Designing an antibody against an NB-ARC domain-containing protein

The binder covers a patch of strands and loops on an NB-ARC domain-containing protein from lamiids, where exposed tyrosines lie among charged side chains.

Target sequence: MSVLGLLENLEVLKLKEKAFMGKYWEAQDGGFRHLEVLHIGRTDLVSWYALGHHFPRLRRLELKNCEELQDIPSGLADIPTLRLLDLHRTKLAATSAKRIEAKKKQQKDPNAAKFKLSIFPPSE

Starting antibody Fv: VH: QVQLQQSGGGSVKPGGSLKLSCSASGFTIQRYVMSWVRQTPEKRLEWVASMYFRGKANYPDTVKGRFTISRDTVKNIVYLQMSSLRSEDTAMYYCVRERSDLLYWGQGTTVTVSS VL: DVLLTQTPLSLPVSLGEQASISCRSSQSLVRSSGNTYLEWYLQKPGQSPKLLIYKASNRFSGVPDRFSGSGSGTDFTLKISRVEAEDLGIYYCFQSATILYTFGGGTKLEIK

The predicted pose of the binder on its target:
Amino acid sequence: MSVLGLLENLEVLKLKEKAFMGKYWEAQDGGFRHLEVLHIGRTDLVSWYALGHHFPRLRRLELKNCEELQDIPSGLADIPTLRLLDLHRTKLAATSAKRIEAKKKQQKDPNAAKFKLSIFPPSE
Amino acid sequence: QVQLQQSGGGSVKPGGSLKLSCSASGFTIQRYVMSWVRQTPEKRLEWVASMYFRGKANYPDTVKGRFTISRDTVKNIVYLQMSSLRSEDTAMYYCVRERSDLLYWGQGTTVTVSS
Amino acid sequence: DVLLTQTPLSLPVSLGEQASISCRSSQSLVRSSGNTYLEWYLQKPGQSPKLLIYKASNRFSGVPDRFSGSGSGTDFTLKISRVEAEDLGIYYCFQSATILYTFGGGTKLEIK
Repeated sequence: MSVLGLLENLEVLKLKEKAFMGKYWEAQDGGFRHLEVLHIGRTDLVSWYALGHHFPRLRRLELKNCEELQDIPSGLADIPTLRLLDLHRTKLAATSAKRIEAKKKQQKDPNAAKFKLSIFPPSE
Repeated sequence: QVQLQQSGGGSVKPGGSLKLSCSASGFTIQRYVMSWVRQTPEKRLEWVASMYFRGKANYPDTVKGRFTISRDTVKNIVYLQMSSLRSEDTAMYYCVRERSDLLYWGQGTTVTVSS
Repeated sequence: DVLLTQTPLSLPVSLGEQASISCRSSQSLVRSSGNTYLEWYLQKPGQSPKLLIYKASNRFSGVPDRFSGSGSGTDFTLKISRVEAEDLGIYYCFQSATILYTFGGGTKLEIK
């Protein structure tokens, strides 16, 4: 995973089942400078460390069947371009995703009004 | 290099409390999963707590509600607060750094719970 | 919870003899990635446990090639081809396929 963060021109990254990282991911400084869409599906991921500057152009984060992912990095709320956070069958991270939405809505950035959080199935 | 220096053990009566400390050097604790593993007098190993990168904690049912893992990211210290201690909590407690595997273990701290 | 059952609990051997230790899991330790989260640890007297094998069959750096791990799914084996005095201690299997980590009960490798 950390090697992929150093591919400066990567704009779309999909991480599925056997194409995979381990249980822990630390985003690297200077990586993913152009990444706009990150899709993580059917992974072993449990804990993920990242700051907003690790994904400076991220527009969409899609998490599918990440059943053991404990939470989503709170620093993603600081990404000005982030417009979609979509959690499908990623229950344990739902609370952190809601905190990101709340933090986004408190910002006076016009793009913050365009932010959408989608969680399926709905959290309690 | 990487070091985990533990302190805070001792003897306590049932129902008592203790707080264990694990001082880390050579790395930043919030960049790793920090765990506590105990070894009973019968040499059984039991995981009792983990703290993930962002500070979320997880526990087995045997200690949930009685044990709390916490950290001080300025001092680079991991703690285990133990309350409502029972005789079966008597063990050597290890602080463990995890990234992929349980590679770095502290020296261990003995906790004895007896009448 | 995932139960790991180790056999035997005690394994007396002569130096130079082969040793074999079994670990059986109550459920599969294979995740959707194909990774098998089964590890083997050795605890020598007076020391903390040390990693020998990760992901069922991979020797950790510096571990002698007389150690080998095998198995998949629920049944796992650690073999030592020629036991040396430094190999004596307690061996544990460990699973982290779930967020509720569990250890096997341990196998004490000792001199006959």

H: and L: mark heavy- and light-chain residues, numbered sequentially along each chain; target residues have no prefix. All structures and outcomes here come from computation, not experiment.

What happens with L:R31Y + L:S33G + L:T98S? L:R31 rests on D44 and forms a salt bridge with E68, L:S33 hydrogen-bonds to D44, and L:T98 grazes E68. Predicted affinity is lower than at the start. The tyrosine spreads over K23, D44, V46 and E68, and the glycine bonds through its backbone to K18 and D44. Losing a positive charge beside acidic residues may outweigh these gains, though no swap is isolated.

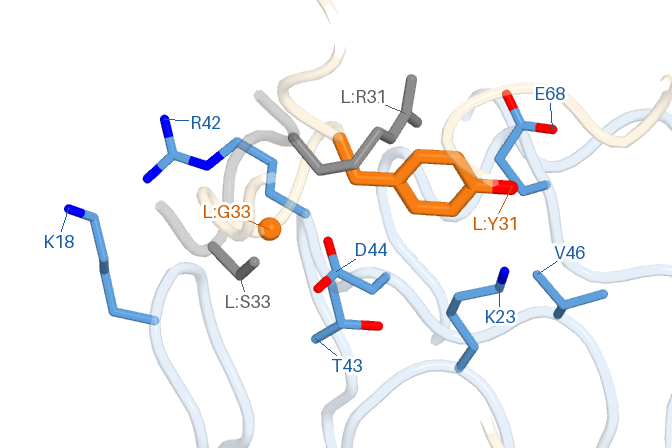
L:R31Y and L:S33G near K18, D44 and E68, with old side chains gray, new ones orange and target residues blue. Here and below, any dashes link polar atoms that lie close in one sampled model; the description keeps to bonds found in a majority of the models.

How does H:R54E + H:K56R + H:E98D fare? H:R54 pairs with D71, H:K56 bonds to the backbone of Q70 and L92, and H:E98 engages K23 and Y24. The variant is predicted to bind more tightly and becomes the best design so far. H:E54 hydrogen-bonds to S74, while H:R56 keeps the backbone bonds and takes over the D71 salt bridge. H:D98 only brushes Y24, so the gain plausibly comes from the rearranged CDR-H2.

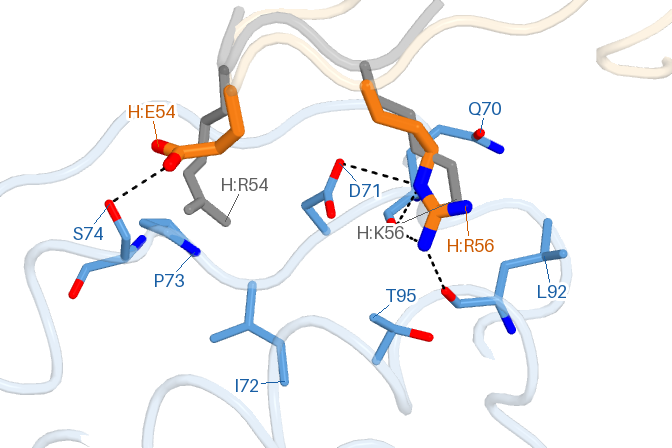
H:R54E and H:K56R near Q70, D71, S74 and L92.

What about H:V33P + H:Y52W, where the valine lies against Y24 and the tyrosine against V46, S47 and Q70? The pair is predicted to be damaging. Those contacts persist and the tryptophan also reaches Y24, but H:N58 loses its bond to Q70. A bulkier ring or a more constrained backbone may disturb the fit.

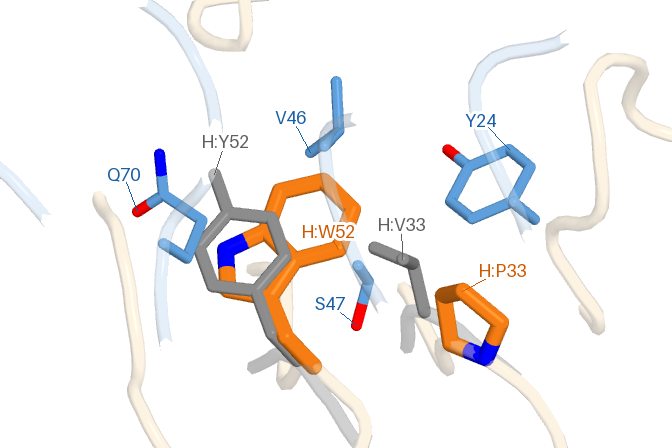
H:Y52W and H:V33P beside Y24, V46, S47 and Q70.

What does H:R99S do, given the arginine's salt bridge with E26? It is predicted to be tolerated, without gain, and is not kept. Serine merely skims Y24, which suggests the bridge contributes little.

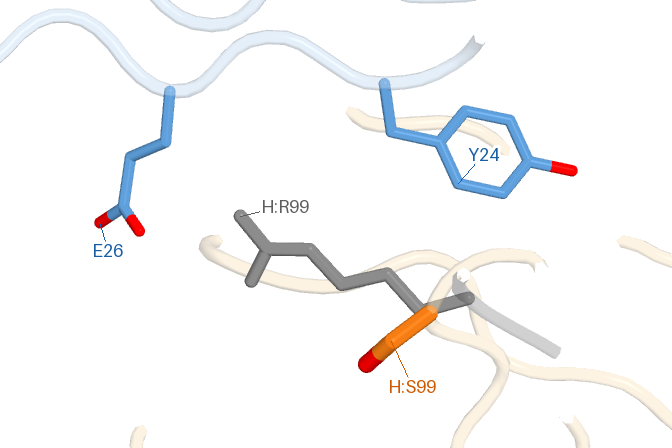
H:R99S near Y24 and E26.

And L:Y101K, at a tyrosine that makes only glancing contact with K23 and Y24 in the best design so far? Predicted affinity is about the same, and the tyrosine stays. The lysine sits near the like-charged K23, but H:D101 gains a salt bridge to that residue, perhaps offsetting the repulsion.

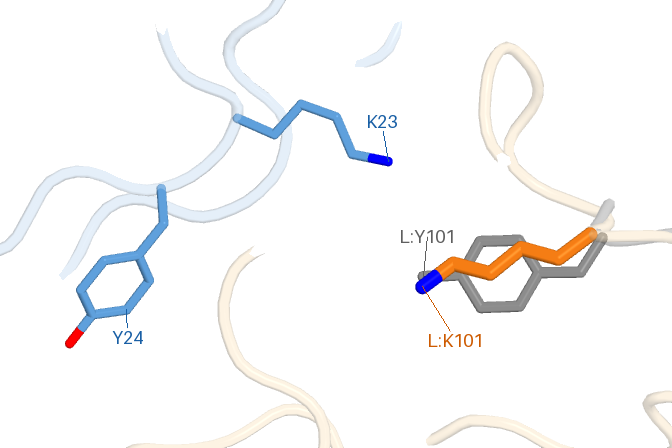
L:Y101K near K23 and Y24.

How does L:R31I compare, with the arginine now resting on D44 and E68? This variant is predicted to bind more weakly. Isoleucine touches only D44, and L:S33 loses its backbone bond there. Together with the earlier tyrosine variant, this suggests that the acidic patch prefers a long, positive side chain.

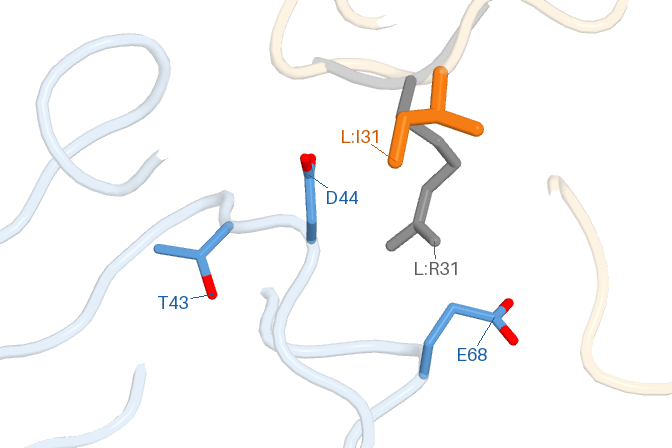
L:R31I near D44 and E68.

What follows from L:Y37L, whose tyrosine lies against K23 and hydrogen-bonds to D44? The swap is predicted to be damaging. Leucine still touches D44 but has no hydroxyl to bond with it, and L:S32, L:S33 and L:S96 lose bonds too. The tyrosine probably supports a wider polar network.

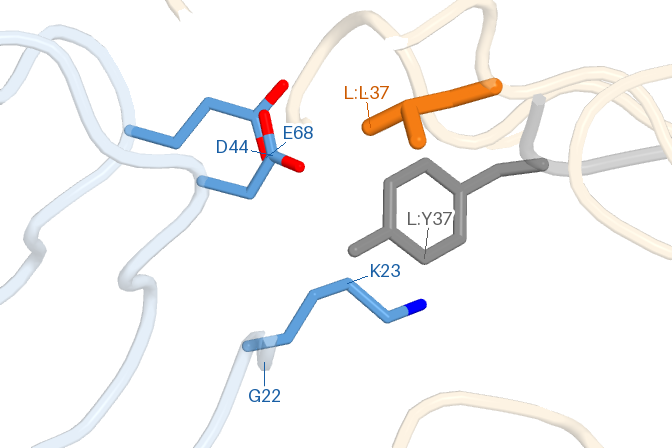
L:Y37L near K23 and D44.

Where does H:R99K + L:S33A lead, when the arginine pairs with E26 and the serine bonds to D44 through both side chain and backbone? Predicted affinity hardly moves, and neither swap is kept. Lysine preserves the salt bridge and alanine the backbone bond, so the serine hydroxyl seems dispensable here.

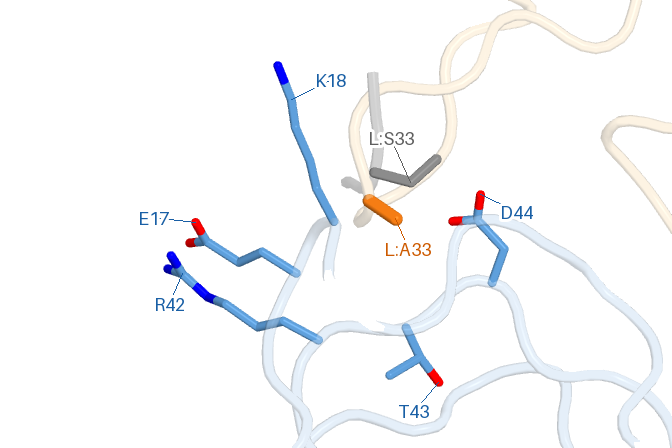
L:S33A near T43 and D44.

What comes of L:S32Y, at a serine that touches R42 and bonds to its backbone? The swap is predicted to be advantageous and joins the best design so far. Tyrosine lies across R42, T43 and E67, hydrogen-bonds to E67, and bonds to D44 through its backbone. The added coverage and polar contacts likely outweigh the loss of the bond from L:N35 to D44.

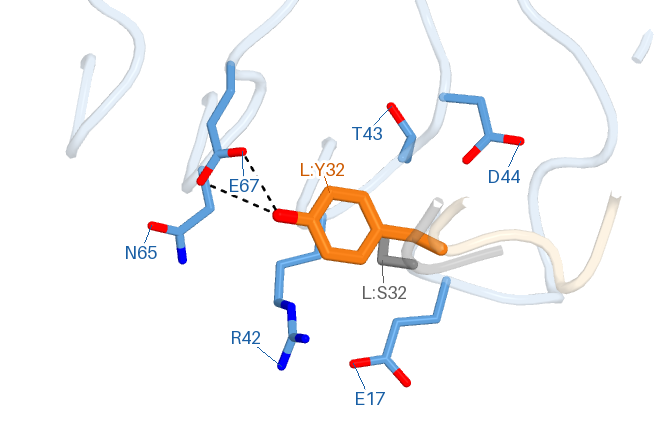
L:S32Y against R42, T43, D44 and E67.

What is the effect of H:Q30I, where glutamine has no lasting target contact? It is predicted to be neutral and is left out. Isoleucine just grazes Y49, probably burying too little surface to matter.

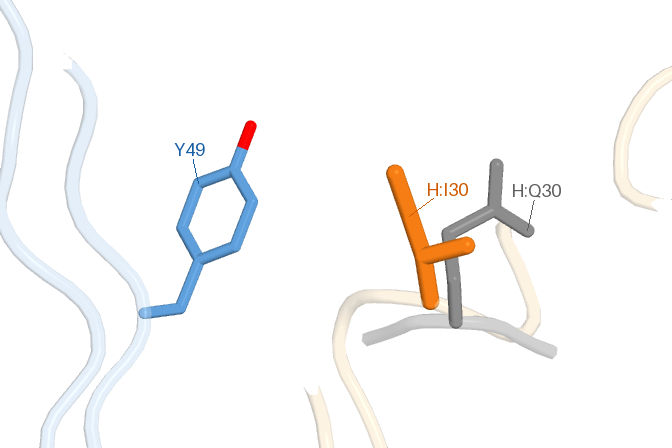
H:Q30I near Y49.

How about L:N35D, at an asparagine that now bonds to the backbone of M21? The change is predicted to be tolerated, with no benefit, so asparagine remains. Aspartate loses that bond and approaches the like-charged D44; the contacts do not explain why this costs so little.

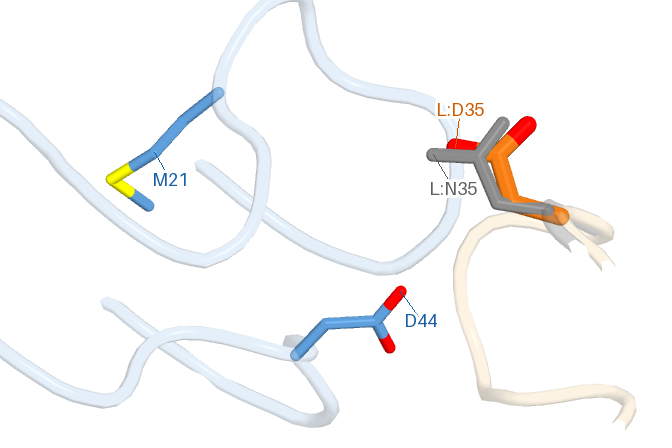
L:N35D near M21 and D44.

What results from H:Y52L + L:Y32W + L:S33A? H:Y52 touches V46 and Q70, L:Y32 bonds to E67, and L:S33 contacts M21 and D44. Predicted affinity is lower. Tryptophan covers the same residues without the E67 bond, leucine trades V46 for S47, and bonds from H:R56 to L92 and H:N58 to Q70 disappear. Since L:S33A appeared in a tolerated variant, the replaced tyrosines are the likelier cause.

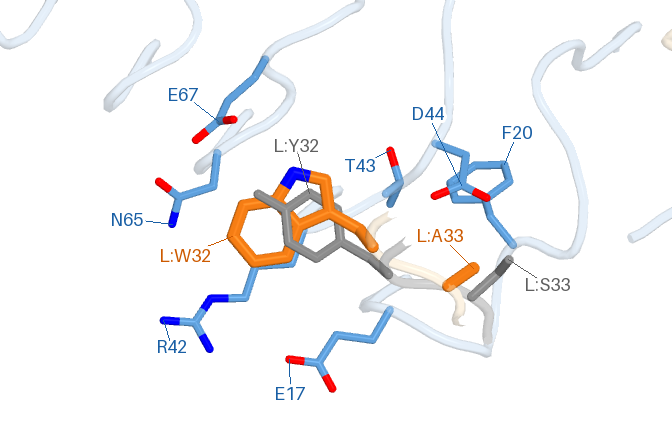
L:Y32W and L:S33A near R42, T43, D44 and E67.

What does H:R31P + H:Y32A bring? The arginine pairs with E26 and bonds to Y49, while the tyrosine has no stable contact. The variant is predicted to bind more tightly, and both swaps are kept. Proline sits against E26 and Y49, alanine stays clear of the target, and H:D98 gains a bond to Y24. Both H:R31 and H:R99 lose their bridges to E26, so fit or loop shape may matter more here than charge.

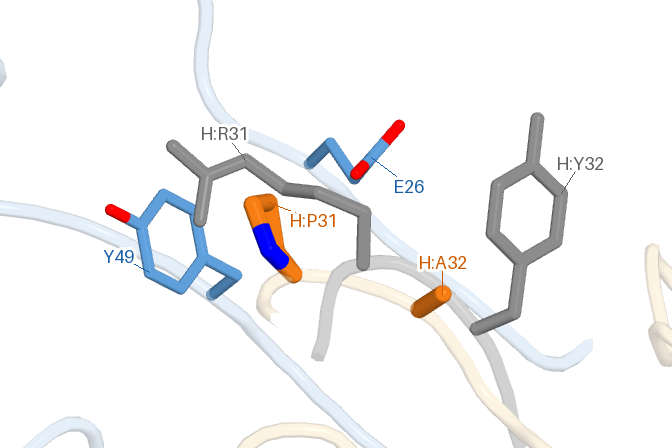
H:R31P and H:Y32A near E26 and Y49.

And what of H:V33Y + H:F53E? The valine touches Y24, while the phenylalanine nestles among Y24, S47, W48 and Y49, its backbone bonded to S47. Predicted affinity is far lower. Tyrosine reaches Y24 and S47, but glutamate retains only Y49, and H:R56 loses its D71 bridge. Putting a charge into this aromatic patch is the probable cause, though crowding by the tyrosine could contribute.

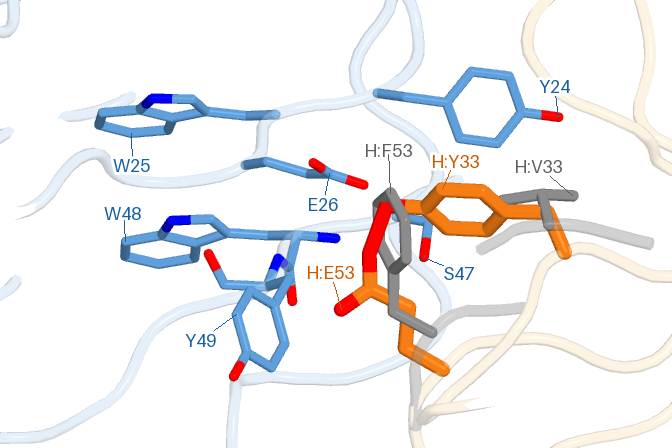
H:F53E and H:V33Y near Y24, S47, W48 and Y49.

The best design overall carries H:R31P + H:Y32A + H:R54E + H:K56R + H:E98D + L:S32Y. It is predicted to bind far more tightly than the start, with a confidently modelled interface.

Its sequence: VH: QVQLQQSGGGSVKPGGSLKLSCSASGFTIQPAVMSWVRQTPEKRLEWVASMYFEGRANYPDTVKGRFTISRDTVKNIVYLQMSSLRSEDTAMYYCVRDRSDLLYWGQGTTVTVSS VL: DVLLTQTPLSLPVSLGEQASISCRSSQSLVRYSGNTYLEWYLQKPGQSPKLLIYKASNRFSGVPDRFSGSGSGTDFTLKISRVEAEDLGIYYCFQSATILYTFGGGTKLEIK

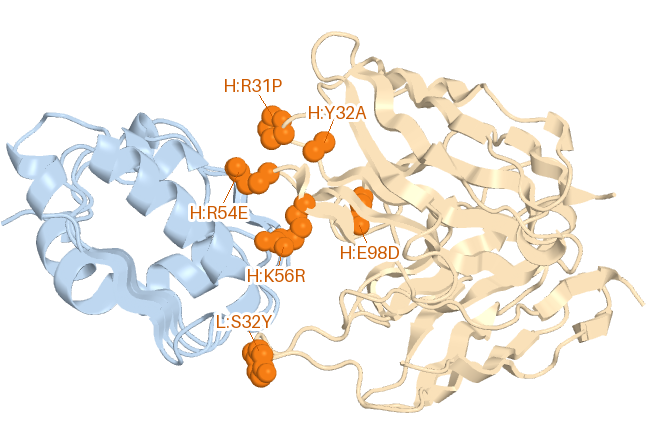
The final complex, with the target pale blue, the binder pale orange and side chains that differ from the start as orange spheres.

For the target's strands around Y24 and S47 to Y49, the predictions favor phenylalanine at H:53, tyrosine at H:52 and compact valine at H:33, although these were only changed in combinations. Toward Q70, D71 and S74, they favor H:E54 with H:R56, introduced alongside H:D98. Beside E26, they favor H:P31 with H:A32, and salt bridges there appear optional.

On the light chain, the predictions favor arginine at L:31 facing D44 and E68, and tyrosines at L:32 and L:37 that combine packing with hydrogen bonds to E67 and D44. H:30, H:99, L:35 and L:101 accept the swaps tried. The changes to avoid are uncharged residues at L:31, leucine at L:37 and, with less certainty about the individual swaps, tryptophan at L:32, replacement of H:Y52 or H:V33, and a charge at H:53.